Designing a minibinder against a Micromonosporaceae N-acetyltransferase

The target, an N-acetyltransferase from Micromonosporaceae: MTSDQAAQTSAVDVVAAGALIAEAFADLPTAQWLVADRDVRVRLLGEQFSWFAEHGLKHGVVHTIGDEAVAVWFDNTADAPWIDRYDERLDALVGDRHPRFAMLDATFAENHPHGPHFHLALLATRPDRQGTGLGGRLLERQLARLDEAGVAGYLEAAEPRSAALYARYGFEPLGEPFYLPEDGPPMFPMWREPR

The starting binder, 88 residues long: MKLEKFSKKQQREFSAAYAIYYTSLAINILEDTGDIELAREFLIEKITPYLTEEQAEIIAKRVMEKYEEDPNFSRLLDFLEKLFNKLV

A model of the two together, with the target as the first chain:
């Protein structure tokens, strides 16, 4: 009998993952558009991203490299429930900032492609480890699985440097970039066919 | 063309993004074929719609020369961002 299947899988601390992703994303134009004050931004996004990491564990896959890098994928090859009470939890978390978070969610939903795919929701490397190839290692791990399964990948690149990394791994632009409302930054949707 | 529907600020953002994106593909071509001229010509062709012809030629030439001297992708993107900011 298996004594503890949780002990046999890579244990993922979703709180730590959320905090890592929030620090890595803190200075992205999208993050600044959501929350102007940096300390508030990191705290709020750390919490929200912990929910996304938890969702990835339940309805996708989460890959980590120590405490240095995290990839959160959502499985969009089948129907799955969204995060439990997401709208209520988001409102409680962000309060008066809810309209911009809702605008972001609606904009991403409006531009989300149809058809089965895995969605790379979050890819982050701890700031002091960026530029050392960890993001590519995490990508390669999941993309090998997608290729074996014959499954496409989708993401929204938040900046050109990330898009360049994804291009090295076979992601191509999916239509035109889209902009967040209220003079928000562009997002670069990208699609990857399995090899 | 496609960029005309966007503000000048947005057009510059797209130009920078596509210069970086197509540089990534040009490096894939170089690594797959060993043909730096093919990679450079590809890069010129792909970024010309987003830049002046002179800018596209200068960027492609300097980027491919930089990678030939220093085959490190992360440092190449650092170089490209600085070059783009000077030229565009």
């Amino acid at each position: 009998m298996t004594s503890d299947q949780a002990a046999q899988t890579s244990a993922v601390d979703v709180v730590a993952a959320g905090a890592l992703i929030a620090e890595a994303f803190a200075d992205l134009p999208t993050a600044q558009w959501l929350v102007a004050d940096r300390d508030v931004r990191v705290r709020l996004l750390g919490e929200q991203f912990s929910w996304f990491a938890e969702h990835g564990l339940k309805h996708g896959v989460v890959h980590t490299i120590g405490d240095e890098a995290v990839a959160v994928w959502f499985d969009n090859t089948a129907d799955a429930p969204w995060i439990d009470r997401y709208d209520e939890r988001l409102d409680a978390l962000v309060g008066d900032r809810h309209p911009r978070f809702a605008m972001l969610d609606a904009t991403f939903a409006e531009n989300h492609p149809h058809g089965p795919h895995f969605h790379l929701a979050l890819l982050a490397t701890r700031p002091d480890r960026q530029g050392t190839g960890l993001g590519g290692r995490l990508l390669e791990r999941q993309l090998a699985r997608l290729d074996e399964a014959g499954v496409a990948g989708y993401l929204e690149a938040a900046e050109p440097r990330s898009a360049a990394l994804y291009a090295r791994y076979g992601f191509e632009p999916l239509g035109e970039p889209f902009y967040l409302p209220e003079d928000g930054p562009p997002m670069f949707p990208m699609w990857r066919e399995p090899r | 063309m496609k960029l005309e529907k966007f503000s000048k600020k947005q057009q510059r953002e797209f130009s920078a993004a596509y210069a970086i994106y197509y540089t990534s593909l040009a490096i894939n071509i170089l690594e797959d074929t060993g043909d730096i001229e093919l990679a450079r010509e590809f890069l010129i062709e792909k970024i010309t719609p987003y830049l002046t012809e002179e800018q596209a030629e200068i960027i492609a030439k300097r980027v491919m020369e930089k990678y030939e001297e220093d085959p490190n992708f992360s440092r190449l993107l650092d170089f490209l961002e600085k070059l783009f900011n000077k030229l565009v």

The site combines a helical stretch of the target (Pro160 to Arg168), a loop (Phe171 to Pro177) and the strand residues Tyr179, Pro186, Phe188 and Met190. The binder meets it mainly through helices 1 and 4. Below, residues numbered up to 88 are the binder's, and all higher numbers are the target's.

Every structure and outcome here is a computer prediction, not a laboratory measurement. Each mutant is compared with the template, the best design so far.

1. Q: In helix 1, Phe14 rests against the target's Pro177, Tyr179 and Phe188. What follows from changing phenylalanine 14 to tyrosine? A: The edit is predicted to be neutral, so the template stays. Tyr14 keeps only the Pro177 contact, which suggests that the old ring's other contacts add little.

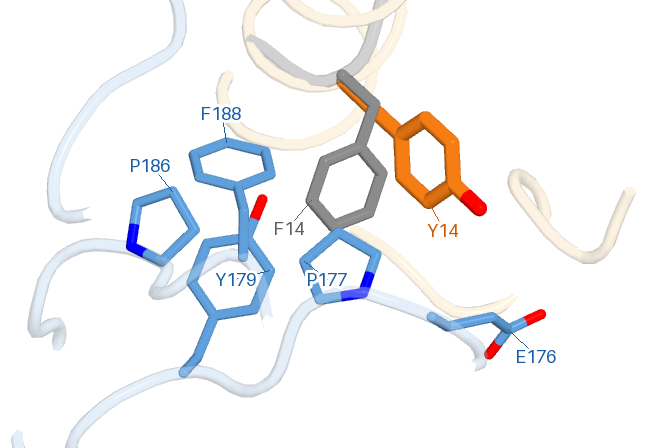
Phenylalanine 14 to tyrosine near Pro177, Tyr179 and Phe188, with the old side chain gray, the new one orange and target residues blue. Throughout, dashed lines are the polar contacts of just the one model drawn; the text counts only contacts that most of the models share.

2. Q: Leu77, in helix 4, lies against Arg161 and Ala164. How does leucine 77 to aspartate fare? A: This mutant ranks lower and is set aside. It cannot be placed reliably on the target, so its contacts are unknown. A short, charged side chain probably substitutes poorly for nonpolar packing, even beside an arginine.

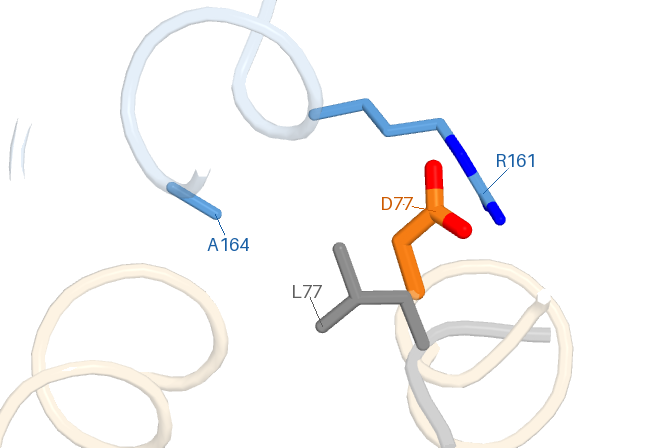
Leucine 77 to aspartate, overlaid on the template's pose, with the target's Arg161 and Ala164.

3. Q: Ala17, in helix 1, touches Pro160 and Phe188. What does alanine 17 to phenylalanine do? A: The mutant is far superior by the score and becomes the template. Phe17 keeps both contacts and reaches Ala163 and Pro173, while Glu13 gains packing against Pro186. The ring likely fills nonpolar space that a methyl group leaves empty.

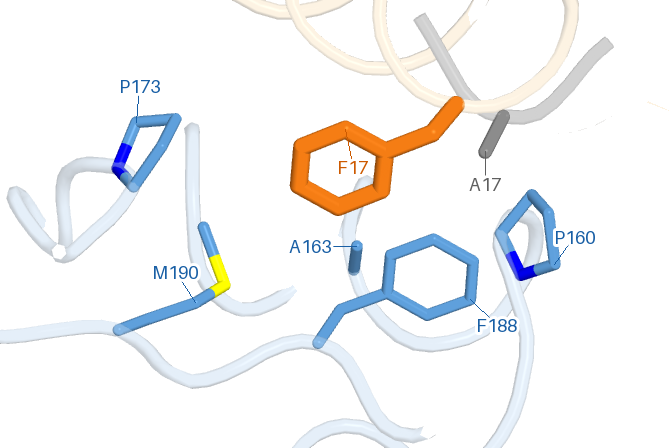
Alanine 17 to phenylalanine among the target's Pro160, Ala163, Pro173, Phe188 and Met190.

4. Q: Neighboring Ala16 contacts Pro160. How does alanine 16 to methionine compare? A: It ranks higher and is carried forward. Met16 still meets only Pro160, perhaps covering it more fully with its long, flexible side chain. Elsewhere the gains include a Gln10 backbone hydrogen bond to Tyr179, but Asn28 and Glu31 lose polar links to Arg168, so the cause is uncertain.

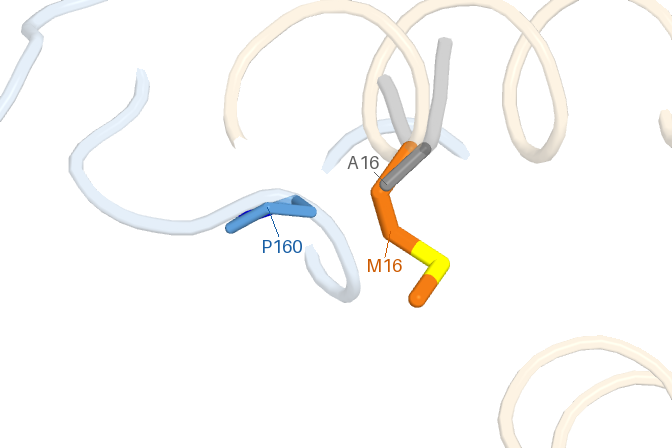
Alanine 16 to methionine beside the target's Pro160.

5. Q: Ile20, in helix 1, sits against Pro160, Ala163 and Ala164. What is the effect of isoleucine 20 to phenylalanine? A: The edit is expected to help and joins the template. Phe20 touches Pro160, Arg161 and Ala164, and Ser24 gains contacts with Ala164 and Arg168, although Glu81 loses its salt bridge to Arg161. A flat ring may cover this face of the target helix better than a branched chain.

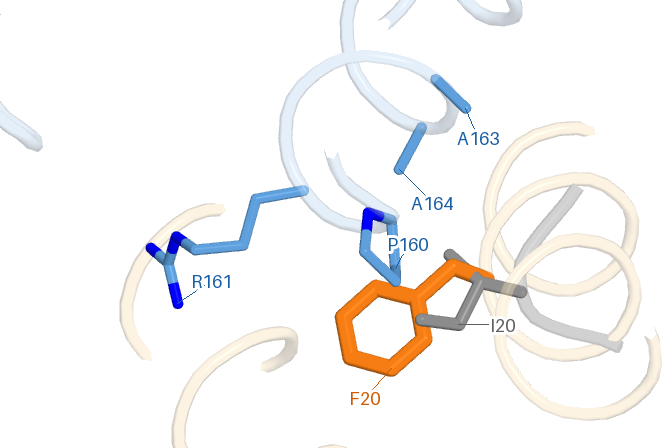
Isoleucine 20 to phenylalanine with the target's Pro160, Arg161, Ala163 and Ala164.

6. Q: Phe14 still contacts Pro177, Tyr179 and Phe188. What about phenylalanine 14 to isoleucine? A: This edit is predicted to be beneficial and is kept. Ile14 touches Pro177 and Phe188 but not Tyr179, while Met1 picks up Pro177 and Phe17 picks up Met190. A smaller nonpolar side chain may let its neighbors settle closer.

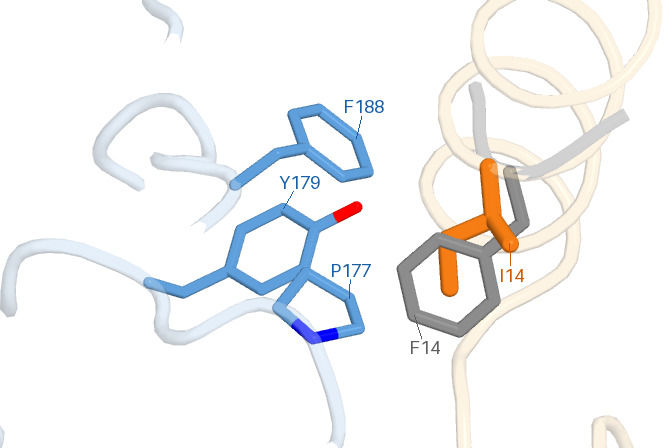
Phenylalanine 14 to isoleucine near the target's Pro177, Tyr179 and Phe188.

7. Q: Tyr21, in helix 1, lies on Ala167, Glu172, Pro173 and Met190. How does tyrosine 21 to phenylalanine rank? A: It ranks about level, and the template keeps tyrosine. Phe21 makes the same contacts, so the hydroxyl seems dispensable.

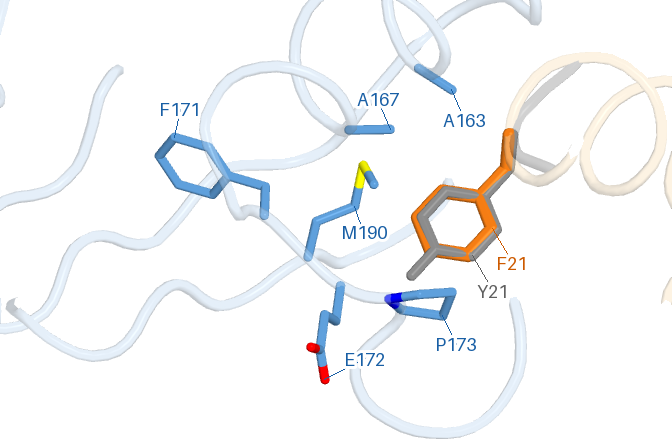
Tyrosine 21 to phenylalanine with the target's Ala167, Glu172, Pro173 and Met190.

8. Q: Gln10, early in helix 1, leans on Tyr179 and makes a backbone hydrogen bond to it. What comes of glutamine 10 to glutamate? A: The edit is predicted to be neutral and is not adopted. Both interactions persist, plausibly because the side chains are similar in shape and neither interaction needs the side-chain amide.

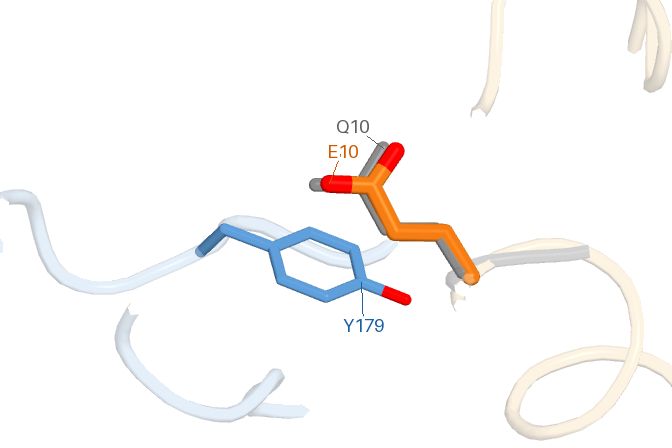
Glutamine 10 to glutamate beside the target's Tyr179.

9. Q: Leu25, in helix 1, only grazes Ala167. What happens with leucine 25 to glutamate? A: The mutant is comparable by the score, and the template stands. Glu25 is just as marginal a contact, so its charge can probably stay in water. Ile14 loses Phe188 and Phe17 loses Met190, at no evident cost.

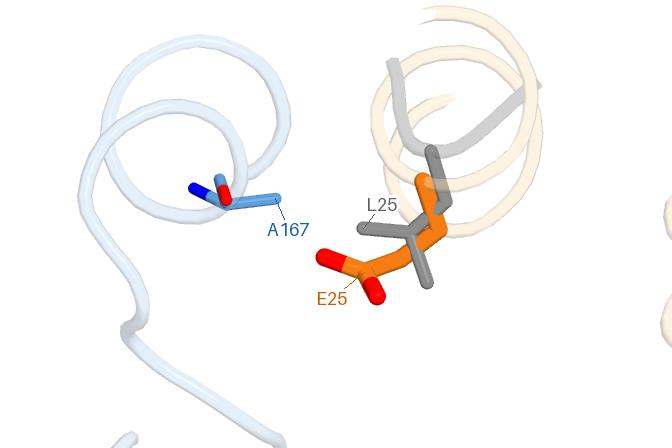
Leucine 25 to glutamate near the target's Ala167.

10. Q: Tyr18, in helix 1, rests on Pro173 in the target's loop. How does tyrosine 18 to phenylalanine fare? A: It is expected neither to help nor to hurt, and tyrosine stays. Phe18 keeps the contact, suggesting that the ring alone does the packing.

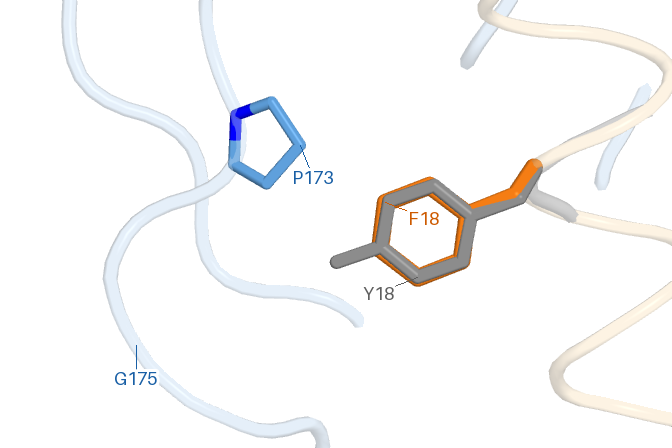
Tyrosine 18 to phenylalanine with the target's Pro173 and Gly175.

11. Q: Phe20 contacts Pro160, Arg161 and Ala164. What does phenylalanine 20 to valine do? A: The mutant is inferior by the score and is dropped. Val20 reaches only Pro160 and Ala164, Phe17 loses Pro173, and Ser24 and Glu31 lose polar links to Arg168. Like isoleucine, valine probably offers too little flat surface here.

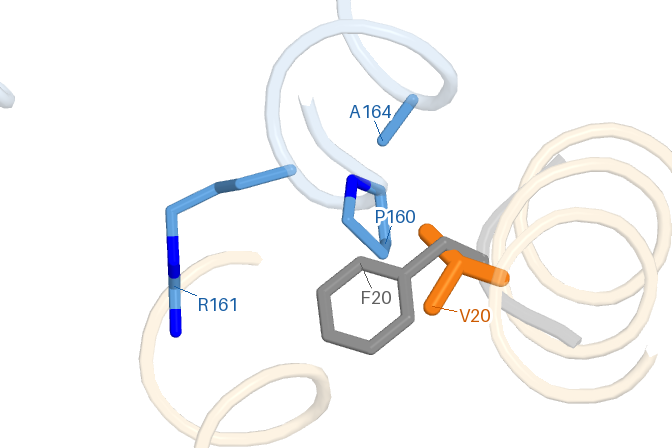
Phenylalanine 20 to valine beside the target's Pro160, Arg161 and Ala164.

12. Q: Phe6, in the loop before helix 1, touches Tyr179. What follows from phenylalanine 6 to tryptophan? A: The ranking is about the same, and the template is unchanged. Trp6 extends to Glu176 and Pro177 as well, but the added contacts bring no clear gain, perhaps because they lie at the edge of the interface.

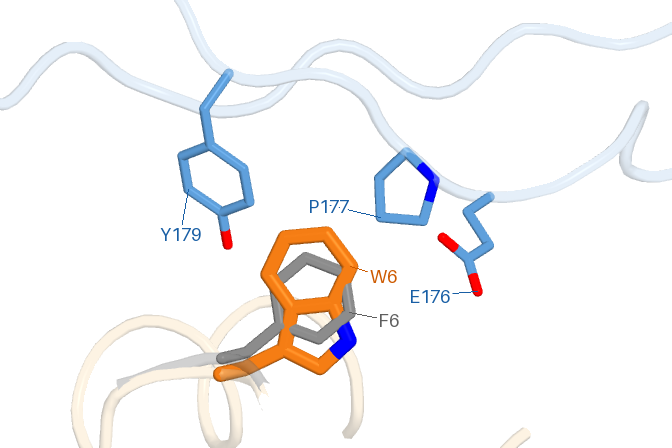
Phenylalanine 6 to tryptophan with the target's Glu176, Pro177 and Tyr179.

13. Q: Gln10 meets Tyr179 through packing and a backbone hydrogen bond. How does glutamine 10 to arginine compare? A: It is predicted to be neutral, so glutamine remains. Arg10 preserves both interactions, though Ser24 loses its hydrogen bond to the Arg168 backbone. With glutamate also tolerated, charge appears to matter little here.

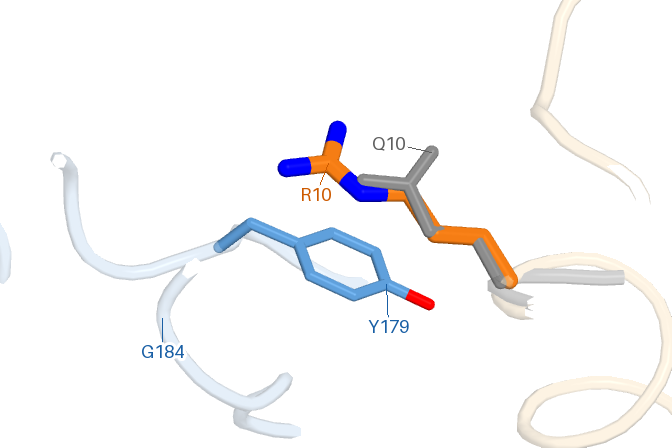
Glutamine 10 to arginine near the target's Tyr179 and Gly184.

14. Q: The template's Phe20 lies across Pro160, Arg161 and Ala164. What is the effect of phenylalanine 20 to histidine? A: The mutant ranks alongside the template and does not replace it. His20 touches only Pro160, and Ile14 loses Phe188. The contacts do not explain why histidine holds up where valine does not, but its flat ring may.

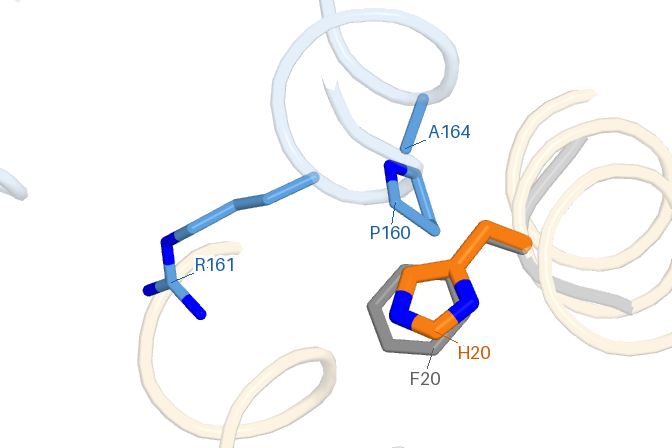
Phenylalanine 20 to histidine with the target's Pro160, Arg161 and Ala164.

15. Q: With Phe20 on Pro160, Arg161 and Ala164, how does phenylalanine 20 to tryptophan rank? A: The two are about equal by the score, and phenylalanine stays. Trp20 touches Pro160 and Ala164, while Ser24 loses its bond to the Arg168 backbone. An aromatic ring seems to count for more here than contact with Arg161.

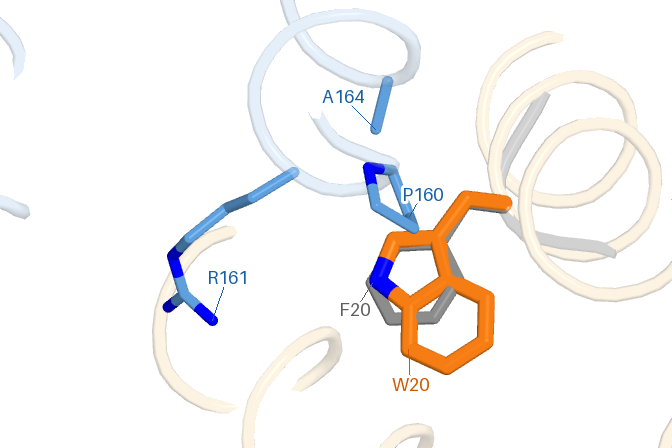
Phenylalanine 20 to tryptophan near the target's Pro160, Arg161 and Ala164.

The best design is mutant 6, which carries Ile14, Met16, Phe17 and Phe20. It ranks far higher than the start, and its interface is predicted with confidence.

Its sequence: MKLEKFSKKQQREISMFYAFYYTSLAINILEDTGDIELAREFLIEKITPYLTEEQAEIIAKRVMEKYEEDPNFSRLLDFLEKLFNKLV

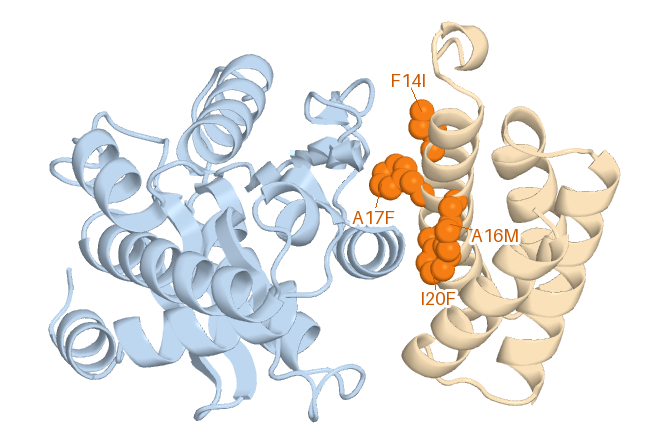
The whole final complex, with the target pale blue, the binder pale orange and side chains that differ from the start as orange spheres.

The predictions favor a binder whose helix 1 lays a nonpolar face across the site. The largest gain comes from phenylalanine at 17, among the target's Ala163, Pro173, Phe188 and Met190. Around it they favor an aromatic ring at 20 and methionine at 16, both on Pro160, and isoleucine at 14 against Pro177 and Phe188. Tyrosine or phenylalanine serves at 18 and 21, while positions 6, 10 and 25 tolerate the edits tried.

In the modelled complex, Ser24, Asn28 and Glu31 make polar contacts with the target's Arg168, and Ser74 and Asp78 with its Arg161, though no mutant tests these positions. The predictions argue against alanine at 17, valine or isoleucine at 20, and aspartate in place of the nonpolar Leu77.